A glutamate one residue from the end of the target chain is the most distinctive feature of this site: an acid beside exposed backbone, at the edge of a mostly small and greasy surface. The target is a MarR-family regulator from Roseobacteraceae, one of a family of DNA-binding proteins that control transcription, and the sequence may be one domain of it. The binder is a nanobody. All structures and binding effects described here are computed; none has been measured at the bench. Residues are numbered sequentially along each chain shown.

Target: MTKPAQTPTGTAQDGPVSSPISNSALPDFTGYLIKRSWVTIQRDLRDVLLGFDLSQRSMSVLSVVIGNPDINQSDVAAALSIERSGMVVIVDELEGLDLIRRTRAATDRRAYALRATLKGHQLHERVRAAIIAHEDRIFANISPAERASLHTILLKLVEG

Starting nanobody: EVQLQASGGGLVQAGGSLRLSCAASRSIRAFLRTGWYRQAPGKQRELVASILNDGTTNYPDSVKGRFAISRDNAENTVYLQMNSLKPEDTAVYYCNTLNWDGDRFWGQGTQVTVSS

Computed backbone of the complex, before any changes:
């Protein structure tokens, strides 16, 4: 409870120096708090992931491939809502870094099946550890029970 | 693009069982979750079962213990086993899948009618 009720701007990206006071025009809507939380989380996560020289989308693709060996490239794209051209770029990048291998799919020779290399698995484990550390920082003042409840609530919200 | 096709509806006596199937046009094993919804005439559509990517299932109290969701990733199919059916379960049943970006894909409905 450190802010008076006011402020038009002074976003979370500006840091905590002196947040402009929200002067009552922004009541404590849960949706607004979700937005502010997302901004803070995304900023910290982006910095963490930049240390691995891969975008969040490339990391997501690697994670899906690790969890689903030999998955078709198009099914990964569908799972992550990635357009075909963007998916081609990501697969080329990951293969070029020796993090995945592609082969012709057994059921459709025009399609590629994707599988992670040992190097891909090892990178994924380091990324996972970094994300866990990131979440521990973000949620440091939130109990494990509260985090579990929040996760459940957010899933309900996503499911609609 | 994902197309879903729900089937297995029909007429059944109260206390009976039905198994619904939702066949996907592509692999959805990597998607965030798949669910079954139902809508009775004049009522809002409601979730009756969901299964997450990790296998976690969820049911509202109205069907818990009577309905079971499962999936067969090799056949790209998700099932809803409905036991101990009641006339109140009469509805059009829909399946839906959700990817990690929040995009939803709906199947056509299948009618379930439970007679007393």
């Amino acid at each position: 409870m450190t802010k008076p009720a006011q402020t038009p701007t002074g976003t979370a990206q500006d840091g905590p120096v002196s947040s402009p006071i929200s002067n009552s025009a922004l009541p404590d809507f849960t949706g607004y708090l979700i937005k502010r939380s997302w901004v803070t989380i995304q900023r910290d996560l982006r910095d963490v992931l930049l240390g691995f020289d891969l975008s969040q989308r490339s990391m997501s693709v690697l994670s899906v491939v690790i969890g689903n060996p030999d998955i078709n490239q198009s099914d990964v794209a569908a799972a992550l809502s990635i357009e075909r051209s963007g998916m081609v770029v990501i697969v080329d990048e990951l293969e070029g870094l020796d993090l995945i291998r592609r082969t012709r799919a057994a059921t459709d020779r025009r399609a590629y099946a994707l599988r992670a290399t040992l190097k891909g698995h090892q990178l994924h484990e380091r990324v996972r550890a970094a994300i866990i550390a990131h979440e521990d920082r973000i949620f440091a003042n939130i109990s494990p029970a509260e985090r579990a409840s929040l996760h459940t609530i957010l899933l309900k919200l996503v499911e609609g | 693009e994902v197309q879903l096709q729900a089937s297995g509806g029909g007429l059944v006596q109260a206390g009976g069982s039905l198994r619904l199937s939702c066949a996907a046009s592509r692999s959805i094993r990597a998607f965030l979750r798949t669910g079954w919804y139902r809508q009775a005439p004049g009522k809002q559509r409601e979730l009756v079962a969901s299964i997450l990517n990790d296998g976690t299932t969820n049911y509202p109290d109205s069907v818990k213990g009577r309905f079971a969701i499962s999936r067969d990733n090799a056949e790209n199919t998700v099932y809803l086993q409905m036991n101990s059916l009641k006339p109140e379960d009469t509805a059009v049943y829909y399946c839906n899948t959700l990817n990690w970006d929040g995009d939803r894909f709906w199947g056509q409905g299948t009618q379930v009618t439970v007679s007393s």

That glutamate is E159. Around it lie V158 and L155, and further off a second acid, D75, the small residues A78 and A79, and the polar S81 and N68. In the starting model, the nanobody's CDR1 meets D75 through R26, the alanines through F31 and E159 through R33. In its CDR3, N99 and W100 lie along A78 to S81, while R104 reaches the backbone of V158 and E159. Each variant below is built on the template, the best design so far, and replaces it only if it scores better.

The first variant carries L32M/N99D. L32, in CDR1, makes slight contact with V158; N99, in CDR3, hydrogen-bonds through its side chain to the backbone of A78 and to S81, and rests on A79. The result is a large predicted loss, and the template stays. The model no longer settles on a placement, so there are no new contacts to read. Aspartate is about the size of asparagine but charged, which may suit this neutral spot poorly, though L32M could contribute.

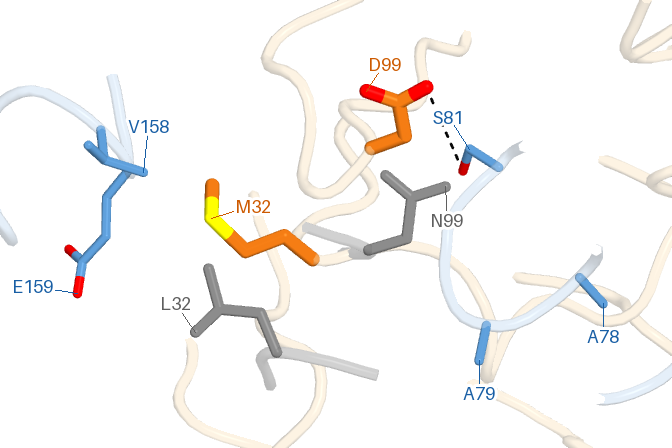
N99D and L32M near target residues A78, A79, S81, V158 and E159, with the old side chains in gray, the new ones in orange and the target in blue. The close-ups each come from a single predicted structure, whose polar contacts are dashed; some don't hold up in repeat predictions, and the text doesn't count them.

A30Q/N99W pairs a change at a small CDR1 residue, lightly touching V64, N68, I71 and A79, with one at N99 and its contacts to A78, A79 and S81. This variant scores far below the template, which is kept. Again no dependable placement emerges. Tryptophan is much bulkier than asparagine and may not fit, but glutamine also enlarges position 30, and the two effects are not separated.

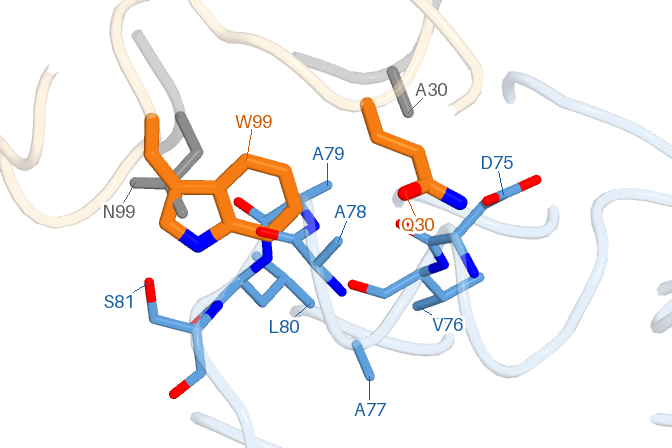
N99W and A30Q laid onto the earlier design's pose, near target residues D75 to S81.

R26Y/F31E changes two CDR1 residues. R26 forms a salt bridge with D75, hydrogen-bonds to the backbone of S74 and lies against A78; F31 covers A78 and A79. Predicted binding is greatly reduced, so the mutations are dropped. The binding pose is lost from the model. Tyrosine cannot replace the positive charge facing D75, and glutamate puts a charge where a greasy ring was; either could be responsible.

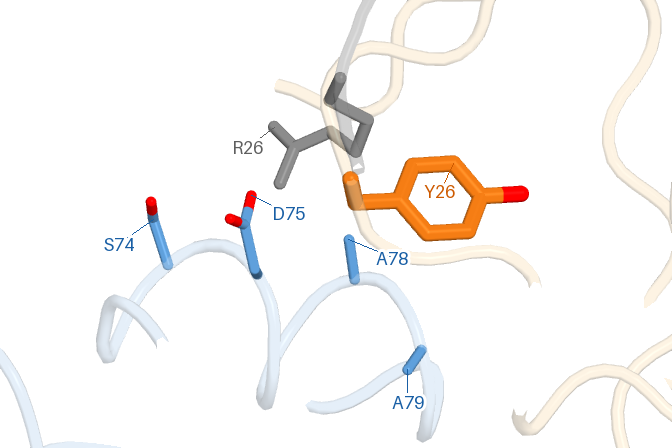
R26Y near target residues S74, D75, A78 and A79.

With S27H/N99F, the CDR1 serine that leans on D75 becomes histidine, and N99, bonded to A78 and S81, becomes phenylalanine. The variant is predicted to weaken binding severely; the template is unchanged. No reliable interface is modelled. Phenylalanine's side chain cannot hydrogen-bond as asparagine's does, a likely reason, with the part played by S27H unknown.

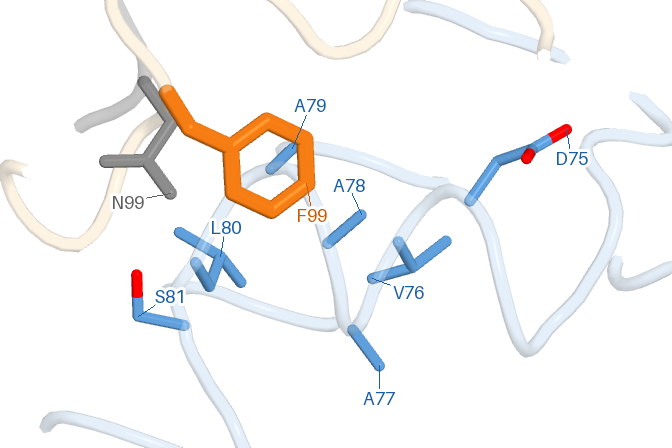
N99F laid onto the earlier design's pose, near target residues D75 to S81.

D103N stands alone. D103 sits in CDR3 and hydrogen-bonds to the target's S81. There is a predicted gain, and N103 is carried forward in the new template. The asparagine keeps a hydrogen bond to S81, so the listed contacts look the same and do not explain the improvement.

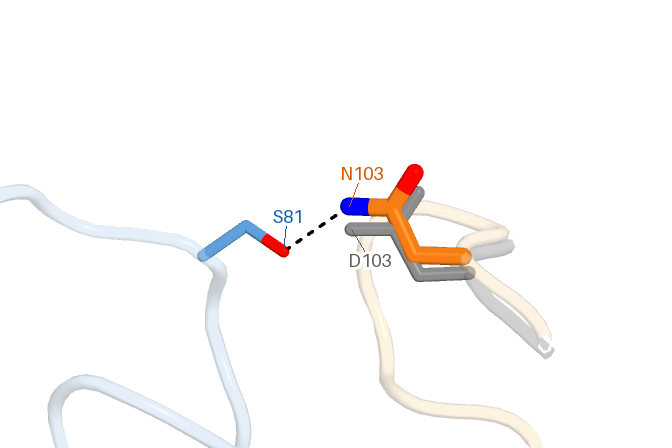
D103N near target residue S81.

A30V/N99V puts valine at both the small CDR1 position near V64, N68, I71 and A79 and the CDR3 position bonded to A78 and S81. Far below the template is where this one scores, and neither mutation is kept. The model finds no trustworthy pose. Valine at 99 has no polar group to replace asparagine's hydrogen bonds, which probably matters, but A30V is not cleared.

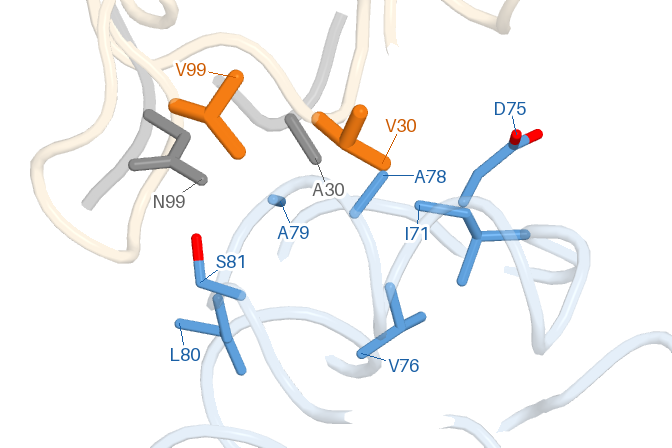
A30V and N99V laid onto the earlier design's pose, near target residues I71, D75, V76, A78, A79, L80 and S81.

S27G/L32F alters two CDR1 positions: S27, which leans on D75, and L32, which has only slight contact with V158. Predicted binding is improved, and both mutations join the template. F32 now lies firmly against V158, while G27 keeps just a light touch on D75. Elsewhere, the binder's L47 gains contact with E159 and L98 loses its contact with V158. The larger aromatic ring plausibly covers the greasy valine better, although this pair alone does not prove it.

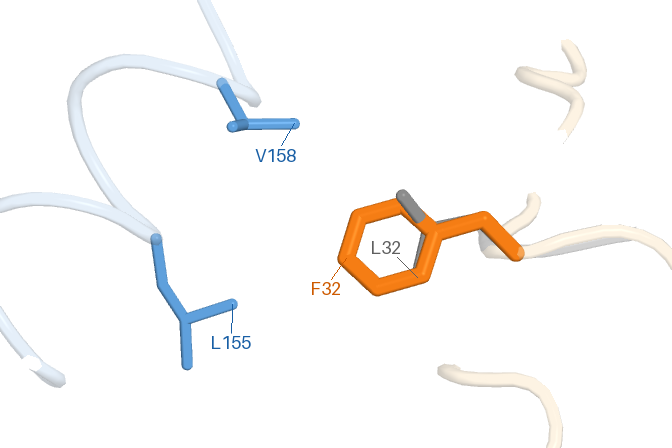
L32F near target residues L155 and V158.

G27S/N103D restores two earlier residues, at the CDR1 position lightly touching D75 and the CDR3 position bonded to S81. Predicted binding is essentially unchanged, so the template stands. S27 still only grazes D75, and D103 still hydrogen-bonds to S81. Similar contacts fit a similar score; the earlier advantage of asparagine at 103 does not show here.

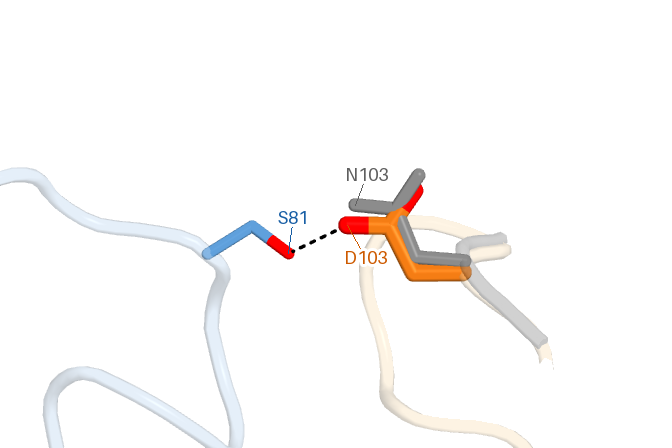
N103D near target residue S81.

G27S is then made alone, at the same CDR1 site beside D75. It scores level with the template, which is retained. Here the serine does rest against D75, but the extra contact brings no predicted benefit. Since glycine and serine come out alike, L32F is the likelier source of the gain made by the S27G/L32F pair.

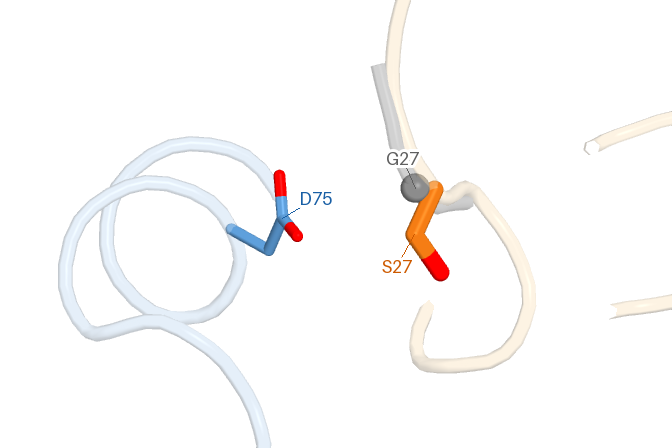
G27S near target residue D75.

R33S/D101A removes two charges. In the template, CDR1's R33 packs against E159 and forms a salt bridge with it, while CDR3's D101 rests on S81. The variant is predicted to strengthen binding, and both mutations are carried forward. S33 now has little contact with E159, and A101 only brushes A79, L80 and S81. The contacts do not explain a gain that comes with a lost salt bridge, and the two mutations are not separated.

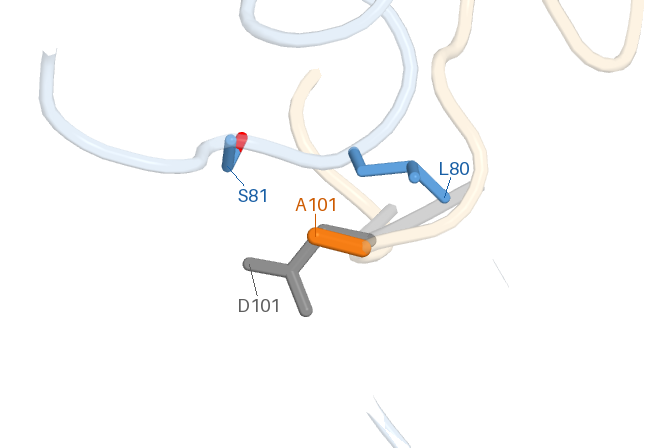
D101A near target residues L80 and S81.

G27S/R29S changes two CDR1 residues. In the current template, G27 hydrogen-bonds to D75 through its own backbone; R29 packs on N68 and its side chain hydrogen-bonds to the backbone of P69. There is no predicted gain or loss, and the template remains. S27 packs on D75, and S29 hydrogen-bonds to N68. One polar contact replacing another may be why little changes.

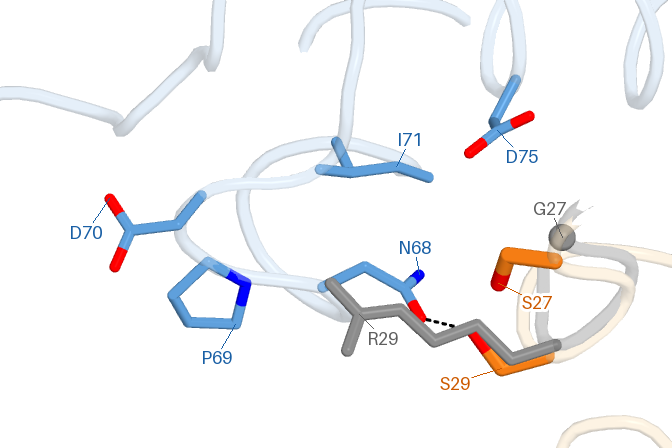
R29S and G27S near target residues N68, P69, D70, I71 and D75.

R29S/T34S keeps the same swap at R29, with its contacts to N68 and P69, and adds one at T34, a CDR1 residue with no steady target contact. The variant matches the template in predicted binding and does not replace it. S29 again hydrogen-bonds to N68, and S34 stays clear of the target. The short polar serine seems an adequate stand-in for arginine here.

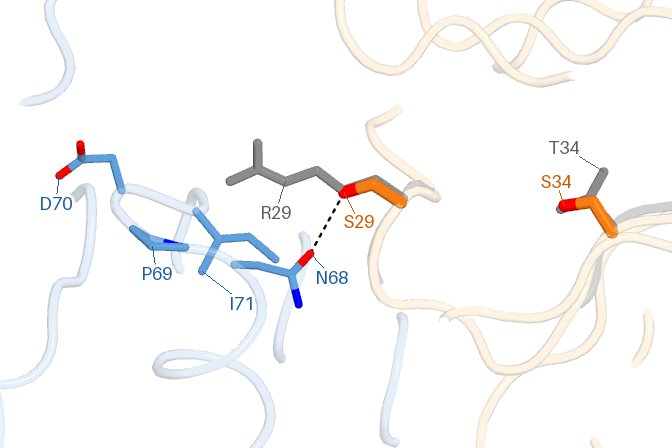
R29S and T34S near target residues N68, P69, D70 and I71.

G27S comes alone once more, now in the template with S33 and A101, where G27's backbone bonds to D75. The prediction is flat, and glycine stays. S27 packs on D75, while R26 loses a hydrogen bond to S74. These small exchanges may offset one another.

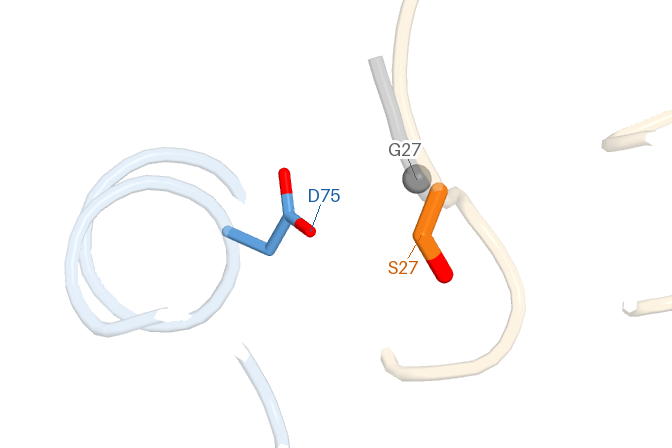
G27S near target residue D75.

F32M/S50D touches CDR1 and CDR2: F32 packs on V158, and S50 hydrogen-bonds to E159. A plain predicted loss follows, and the template is kept. M32 still packs on V158, but D50 sets a negative charge close to the negative E159. Repulsion between like charges is the likely reason, though F32M may add to it.

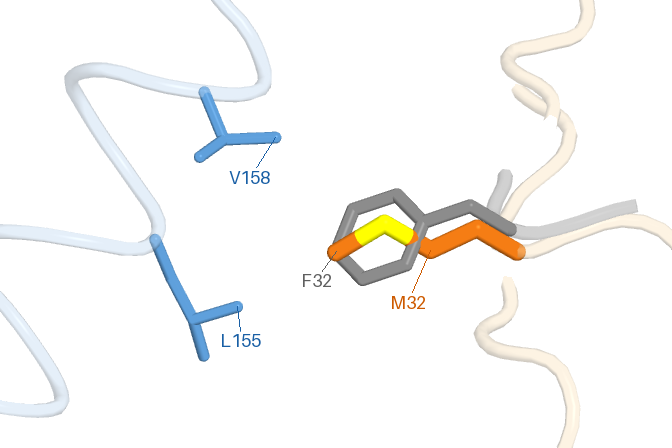
F32M near target residues L155 and V158.

R29F/S33D is another CDR1 pair. R29 contacts N68 and the backbone of P69; S33 lies near E159 with little contact. This scores far below the template, and both mutations are discarded. The modelled complex has no settled arrangement. Aspartate would bring a second negative charge towards E159, and phenylalanine cannot make the polar contacts of arginine or serine; which matters more is unresolved.

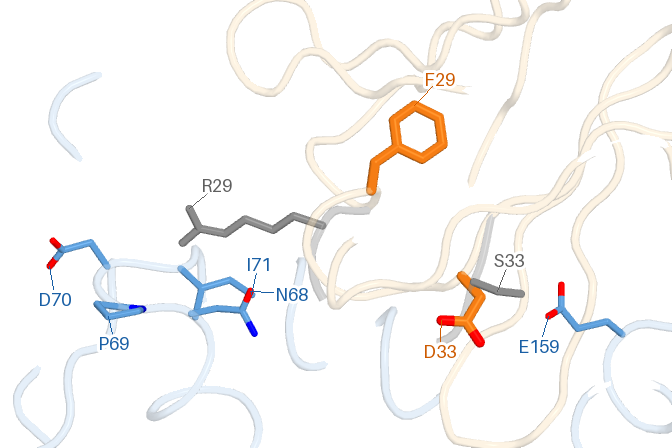
R29F and S33D laid onto the earlier design's pose, near target residues N68, P69, D70, I71 and E159.

S33T/R104Y joins that lightly placed CDR1 serine to R104 in CDR3, whose side chain hydrogen-bonds to the backbone of V158 and E159. Predicted binding is sharply reduced, leaving the template in place. No interface can be read with confidence. Losing arginine's long, charged side chain beside E159 is the likelier cause, since S33T is a modest change, but the variant cannot confirm it.

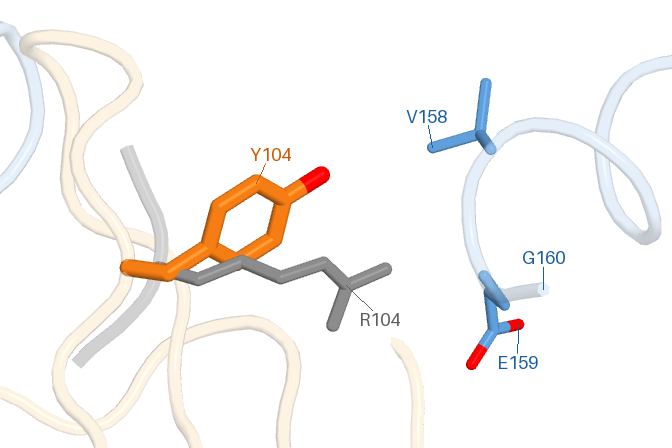
R104Y laid onto the earlier design's pose, near target residues V158, E159 and G160.

N99K/A101P alters two CDR3 residues: N99, with its bonds to A78 and S81, and A101, which brushes A79, L80 and S81. It is a large predicted loss, and the template is unaltered. The nanobody has no consistent placement in the model. Lysine is longer than asparagine and charged, while proline can restrict the loop's backbone; either may be at fault.

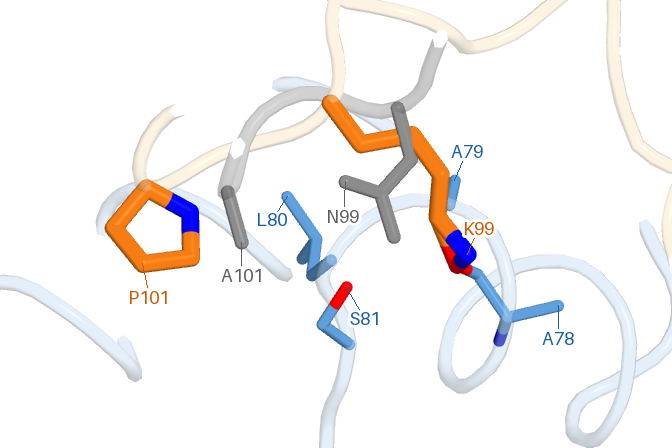
N99K and A101P near target residues A78, A79, L80 and S81.

T34S appears by itself, at the CDR1 position without steady target contact. Predicted binding is unchanged, and T34 is kept. S34 makes no steady contact either, which fits the flat result.

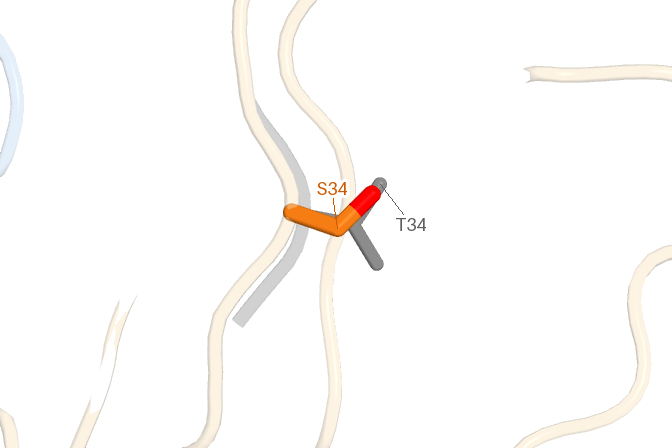
T34S, with no target residue close enough to be drawn.

The best design overall is therefore the template carrying S27G, L32F, R33S, D101A and D103N, with a large predicted gain over the starting nanobody.

Best design: EVQLQASGGGLVQAGGSLRLSCAASRGIRAFFSTGWYRQAPGKQRELVASILNDGTTNYPDSVKGRFAISRDNAENTVYLQMNSLKPEDTAVYYCNTLNWAGNRFWGQGTQVTVSS

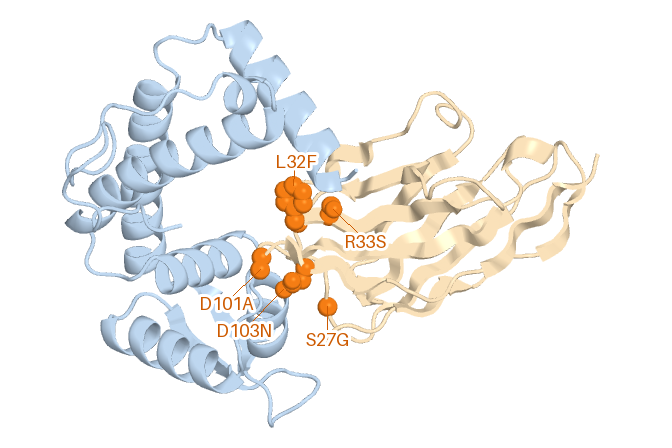
The whole final complex, with the target in pale blue, the binder in pale orange and the side chains that differ from the start as orange spheres.

What this target wants, as far as the predictions go, is a close fit on small residues, with charge placed sparingly. In CDR3, they favor asparagine at 99, bonded to S81 and the backbone of A78: aspartate, tryptophan, phenylalanine, valine and lysine all coincide with large losses, though always beside a second mutation. W100, never varied, covers A79 and L80. Arginine at 104 is favored for reaching the backbone of V158 and E159; tyrosine there was tried only with S33T. Position 103 needs a polar side chain for S81, and either asparagine or aspartate serves. Alanine at 101 is part of a favorable pair, while proline there remains doubtful.

In CDR1, the predictions favor keeping R26 opposite D75 and a greasy ring at 31 over A78 and A79, though these were disturbed only together. At 32, phenylalanine over V158 looks better than leucine. Position 27 accepts glycine or serine, 29 accepts arginine or serine, and 34 accepts threonine or serine. Small residues at 30 and 33 belong to the best design, but their alternatives were never tested alone. Near E159, the sensible caution is to avoid added negative charge, as at 50 and perhaps 33, and to keep the serine at 50 that hydrogen-bonds to it.